# Side-chain swaps in a minibinder for a STAS/SEC14 domain protein

The target is a bacterial STAS/SEC14 domain-containing protein.

Target sequence: MPITSIIDHDLFYMEVFAGGPIGWEEVKTHLLEERLERGLSYRELIDARAATPAWSAAQAREIVALLSDFSRKSALGPTAIVVSSEFAFGMIRMLEILLEDVCIVKPFHDYDEAAQWLRNTKRL

Starting binder: SEEEEARGRFNRAIMRILLDVDRRIAVAGPGAIREHRRILNRGVRRLERERRRLDRALAEIAQ

Folding the sequences together gives this model.
């Protein structure tokens, strides 16, 4: 329930909605489901304006470790994440830096800006 | 190897920064919105600096 996805296999695109507290377990489950659905390489737009990150800064390393593991077998697509709070923005900025040589992740406050950036970002 | 050592130093530095961020957020308490923002912004800058340090070390090793 806290994370739901709509996957477009024709456009290689995912739209994801996140609400409520999103901790490490919710992130892990989401990423494992993306792998199961063979969507790891897709462009991903996450609308998380209704969500609050509940993972710790230290747990960001677990997220990075999982994505690093996935990247060995699959190119990871870019992800734009739309957030409402400065706390969430900062938490995603930390992930962006930690993931610099793994995949592209970028936080936004504005949905349309995120969608535009995602359309213009280099594929795989 | 030199690369493994550089990445090890980076990983340890990153962990120290992330744990410090968590500690400072806990000290500030759950309602300290402006302080949480300041803590995260500083943490981001520290992570950026460590990333650039790693990049320089890897570039030197590649020469």
């Amino acid at each position: 329930m806290p994370i739901t996805s709509i996957i477009d296999h024709d456009l290689f695109y995912m739209e994801v909605f996140a609400g409520g507290p999103i901790g490490w377990e919710e992130v892990k489950t989401h990423l494992l489901e993306e792998r199961l659905e063979r969507g790891l390489s897709y462009r991903e737009l996450i609308d998380a304006r209704a969500a609050t990150p509940a993972w710790s800064a230290a747990q960001a390393r677990e997220i990075v470790a999982l994505l690093s593991d996935f990247s060995r077998k699959s190119a990871l697509g870019p992800t734009a994440i739309v957030v409402s709070s400065e706390f969430a923005f900062g938490m995603i900025r930390m992930l962006e830096i930690l993931l610099e040589d793994v995949c592209i992740v970028k936080p936004f406050h504005d949905y349309d800006e995120a969608a535009q950036w995602l359309r213009n970002t280099k594929r795989l | 190897s030199e690369e493994e050592e550089a990445r090890g130093r980076f990983n340890r530095a990153i962990m120290r920064i992330l744990l410090d961020v968590d500690r400072r957020i806990a000290v500030a308490g759950p309602g300290a919105i402006r302080e949480h923002r300041r803590i995260l912004n500083r943490g981001v800058r520290r992570l950026e600096r460590e990333r650039r340090r790693l990049d320089r070390a890897l570039a030197e090793i590649a020469q």

Nothing here has been measured: all structures and all effects on binding are a model's predictions.

## Along the binder's two helices

Problem: I'm tempted to drop the binder swap L40->Q. Would that mean missing a better predicted binder?

Solution: No, it is predicted to bind about the same, so the starting design remains the current lead. On helix 2, L40 rests against target F87, G90, M91 and M94. Glutamine keeps those contacts and adds a hydrogen bond to the F87 backbone, which may offset the cost of burying a polar group.

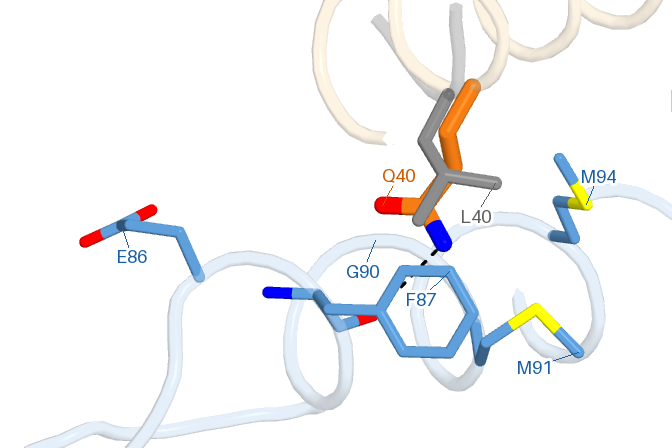
L40->Q, with the old side chain gray, the new one orange, and target E86, F87, G90, M91 and M94 blue. Here and below, any dashes link polar atoms that lie close in one sampled model; a bond that most other predictions lack is treated as absent in the text.

Problem: Does R7->M cost us anything in predicted binding?

Solution: Yes, the predicted loss is large. R7, on helix 1, forms a salt bridge with target D101. Uncharged methionine cannot replace it and finds no lasting contact.

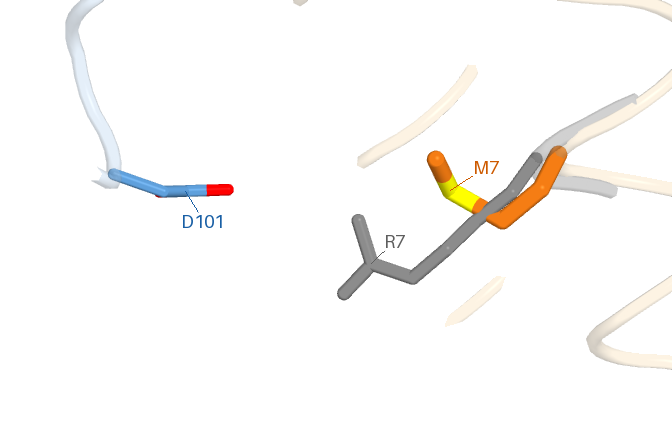
R7->M beside target D101.

Problem: Does L18->K reduce the modelled affinity?

Solution: Yes, modelled affinity falls sharply. L18, on helix 1, nestles against target A57, R61 and L98, whereas the lysine variant cannot be placed reliably. A positive charge probably suits neither the nonpolar contacts nor the nearby arginine.

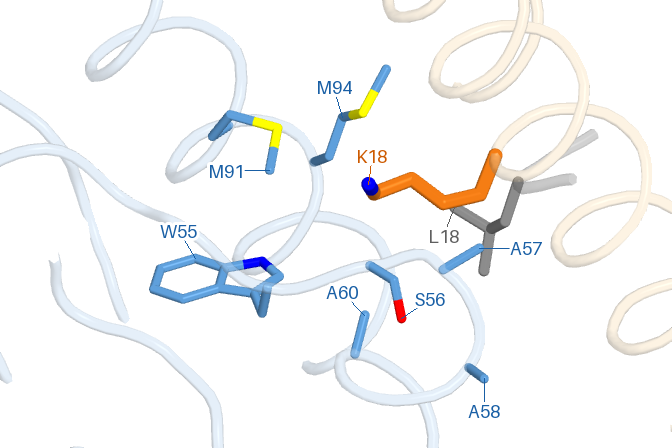
L18->K near target W55, A57, M91 and M94.

Problem: Would dropping L18->M/L47->P/R51->M mean missing a better predicted binder?

Solution: No, drop it; predicted binding declines steeply. In the current lead, helix 2 sets L47 against target M94 and I97, and R51 pairs with target E100 and D101. The variant has no dependable docking position. Proline may distort the helix and M51 cannot form salt bridges, but neither effect is separable from the change at binder L18.

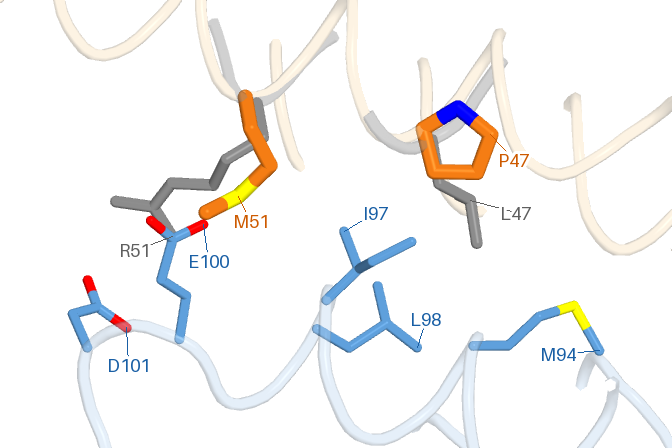
R51->M and L47->P, overlaid on the earlier design's pose, with target M94, I97, E100 and D101.

## The middle of helix 2 and the face of helix 1

Problem: Does V44->Q cost any computed binding?

Solution: Yes, computed binding weakens. V44, on helix 2, touches target R93 and I97. Glutamine keeps both and hydrogen-bonds to the target's G90 backbone, but binder L40 loses target M91, and binder L47 trades target I97 for L98. The longer side chain seems to disturb neighboring packing.

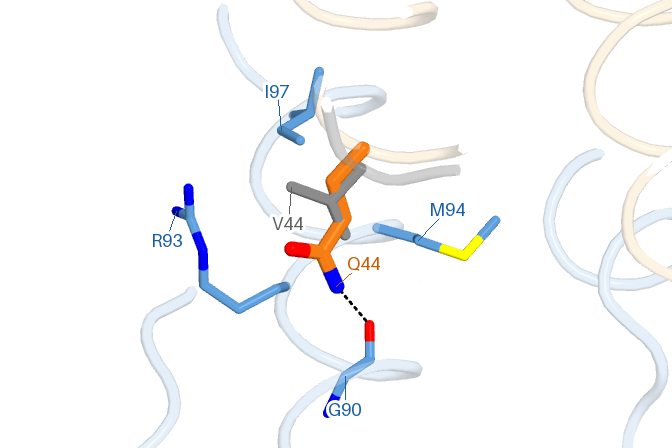
V44->Q among target G90, R93, M94 and I97.

Problem: Does L18->E/D22->N/I25->M reduce the expected affinity?

Solution: Yes, a large reduction is expected, and the binder's placement becomes uncertain. In the current lead's helix 1, D22 hydrogen-bonds to the backbone of target A57 and A58, while I25 only grazes target F87. Burying a charge at binder position 18 or neutralizing D22 could each contribute.

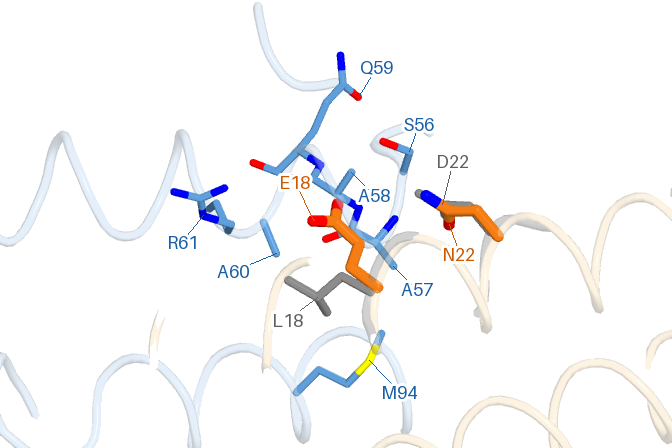
L18->E and D22->N, overlaid on the earlier design's pose, with target S56, A57, A58 and R61.

Problem: Suppose I leave N11->D/A32->G/L40->V off the panel. Do I miss a better predicted binder?

Solution: No, its predicted binding is far weaker. Binder positions 11, on helix 1, and 32, in the loop, make no stable target contact before or after. V40 retains only target M94, and binder L18 loses target L98. Packing thins, but the blame cannot be assigned to one swap.

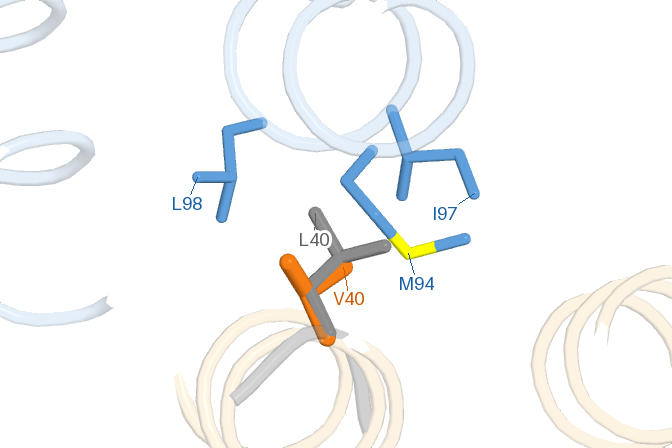
L40->V, with the old binder overlaid on the new pose, near target M94, I97 and L98.

Problem: Is there a predicted binding cost to D22->L?

Solution: Yes, a heavy cost is predicted, and no convincing complex emerges. Binder D22 lies against target S56 and A57 and bonds to the backbone where a target helix begins. Aspartate suits the exposed amide groups at such a site; leucine's inability to hydrogen-bond to them likely explains the loss.

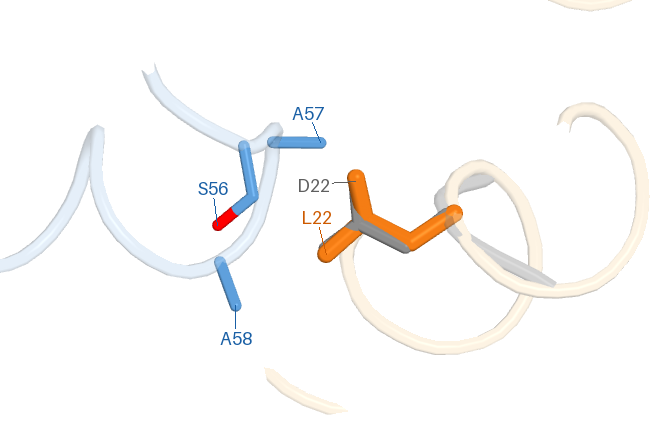
D22->L, overlaid on the earlier design's pose, with target S56, A57 and A58.

Problem: Does R7->Q/I14->N/L18->V lower the computed affinity?

Solution: Yes, computed affinity drops greatly. Along helix 1, Q7 lacks the salt bridge to target D101, N14 puts a polar group where isoleucine meets target L98, and V18 keeps target A57 and R61 but exchanges L98 for M94. The missing bridge echoes R7->M, though any of these swaps may matter.

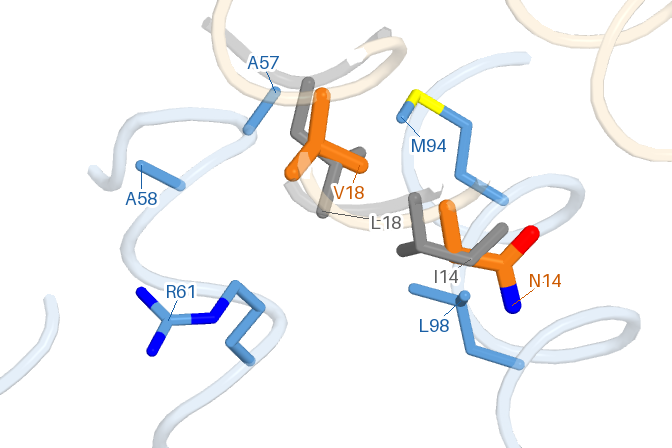
L18->V and I14->N with target A57, R61, M94 and L98.

## Around target R93 and I97

Problem: I'm tempted to drop E48->Q. Would I miss a better predicted binder?

Solution: Yes, keep it; it is predicted to bind better and becomes the current lead. E48, on helix 2, forms a salt bridge with target R93 and leans on target I97. Glutamine keeps only the I97 contact, so the contacts do not explain the gain.

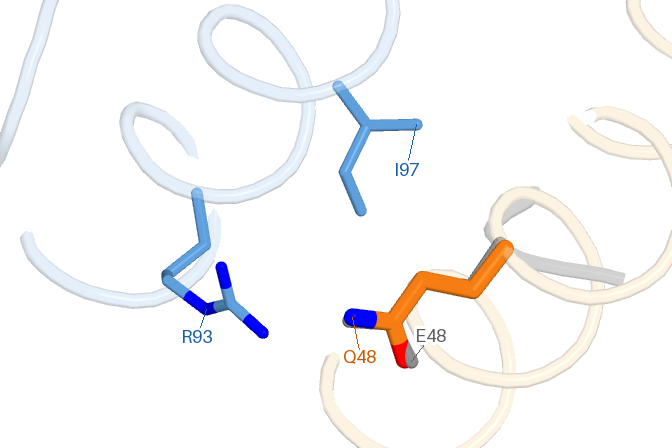
E48->Q beside target R93 and I97.

Problem: Does R37->M/V44->S/R51->E cost us any modelled binding?

Solution: Yes, modelled binding declines. On helix 2, M37 still touches target E86, but S44 only skims target R93, M94 and I97, where valine fits closely. E51 turns the salt bridges to target E100 and D101 into like-charge encounters. Binder R52 picks up a bridge to E100, while binder D55 nears the similarly charged D101. Repulsion and looser packing plausibly share the blame.

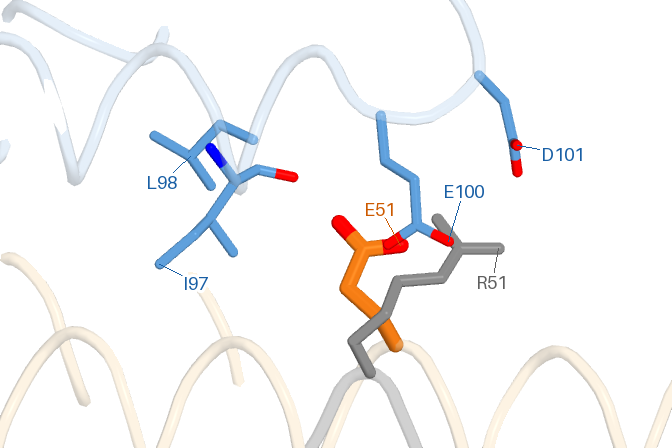
R51->E with target I97, L98, E100 and D101.

## Around target A57

Problem: Does N11->W/D22->W/V44->M reduce the predicted affinity?

Solution: Yes, predicted affinity falls a long way, leaving no trustworthy binding arrangement. In the current lead, N11 just brushes target R61, V44 sits against target R93, M94 and I97, and D22 bonds to the target backbone. Losing that aspartate fits the D22->L result, but added bulk at any of these sites could interfere.

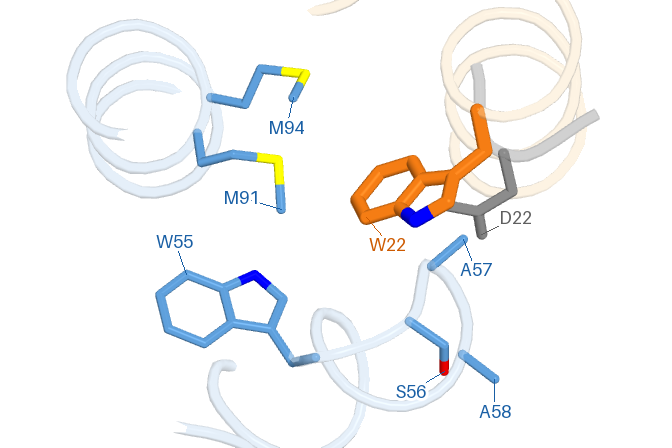
D22->W near target W55, S56, A57 and A58.

Problem: If I set L18->F aside, am I missing a better predicted binder?

Solution: No, drop it; binding is predicted to be much weaker. Leucine's fit against target A57, R61 and L98 gives way to an unresolved placement. Since phenylalanine is also hydrophobic, this site appears to select for size and shape too.

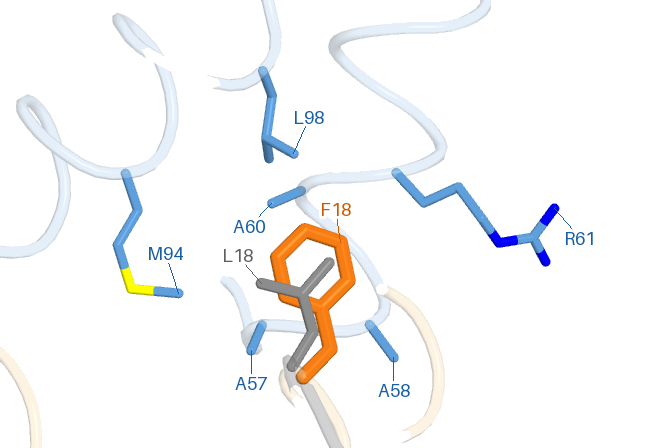
L18->F among target A57, R61, M94 and L98.

## Around target F87

Problem: Does L40->V on its own cost any predicted binding?

Solution: No, it gains predicted binding and joins Q48 in the current lead. Valine keeps target F87, G90, M91 and M94, and binder V44 now reaches G90 as well, perhaps because the shorter side chain lets helix 2 settle closer. The earlier loss with N11->D/A32->G/L40->V thus probably involves the companion swaps or the absence of Q48.

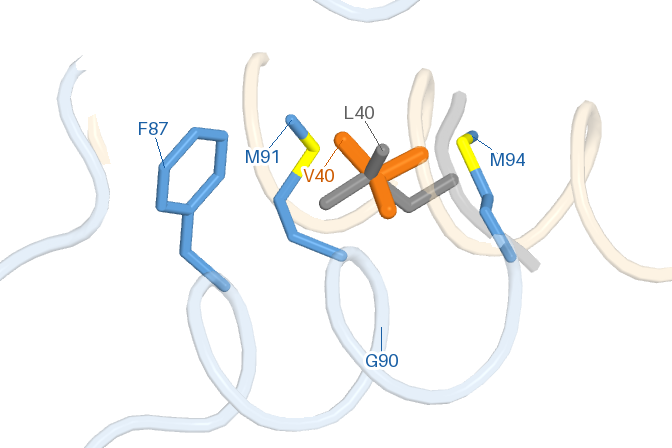
L40->V with target F87, G90, M91 and M94.

Problem: Does V40->N reduce the modelled affinity?

Solution: Yes, the modelled reduction is large. Asparagine hydrogen-bonds to the target's F87 backbone and still touches F87 and M94, but loses G90 and M91. Glutamine makes that bond while keeping the packing, so incomplete coverage is a likelier cause than polarity alone.

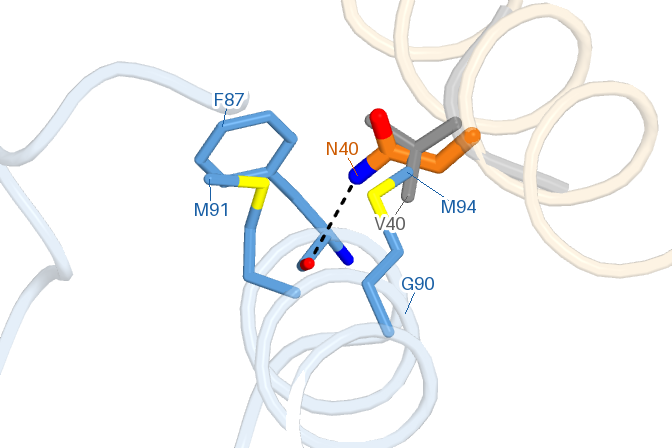
V40->N with target F87, G90, M91 and M94.

Problem: Would dropping I14->A/M15->R/R37->V mean missing a better predicted binder?

Solution: Yes, keep it; predicted binding improves, and it becomes the current lead. A14 largely withdraws from target L98, which binder F10 now contacts. R15, on helix 1, keeps methionine's contact with target R61 despite their like charges. V37 retains target E86 and adds F87, and binder R51 gains target I97. The new packing may help, but no swap can be credited individually.

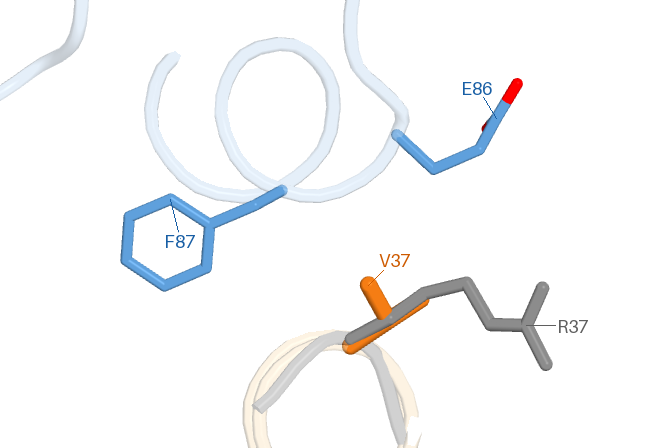
R37->V beside target E86 and F87.

## The whole interface

The best design overall carries I14->A/M15->R/R37->V/L40->V/E48->Q. It is predicted to bind far better than the start, with a confidently modelled interface.

Final binder: SEEEEARGRFNRAARRILLDVDRRIAVAGPGAIREHVRIVNRGVRRLQRERRRLDRALAEIAQ

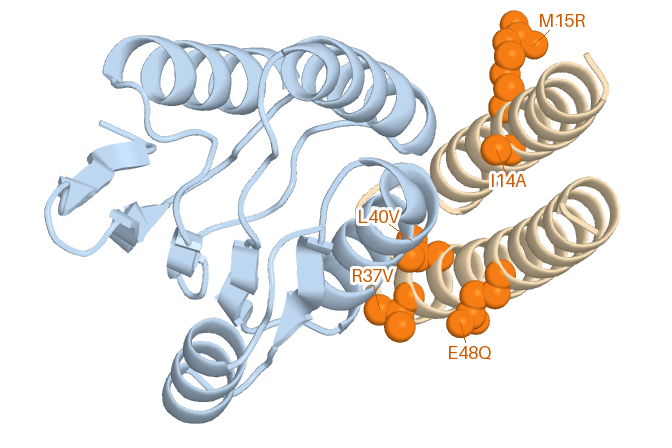
The final complex, with the target pale blue, the binder pale orange, and side chains that differ from the start as orange spheres.

On binder helix 1, the predictions favor arginine at 7 to pair with target D101, leucine at 18 against target A57 and R61, and aspartate at 22 for the backbone of target A57 and A58.

On helix 2, they favor compact valines at 40 and 44 over the target surface around G90 and M94, and neutral glutamine over glutamate at 48. Hydrophobic L47 and positive R51, the latter facing target E100 and D101, look worth keeping, although the evidence comes only from combined swaps. Binder A14, R15 and V37 are likewise supported only as a set.

The predictions argue against removing the charge at binder position 7, and against lysine or phenylalanine at 18, a hydrophobic side chain at 22, asparagine at 40 and glutamine at 44. Those last two suggest that, on this target, a new hydrogen bond is a poor trade for disturbed packing.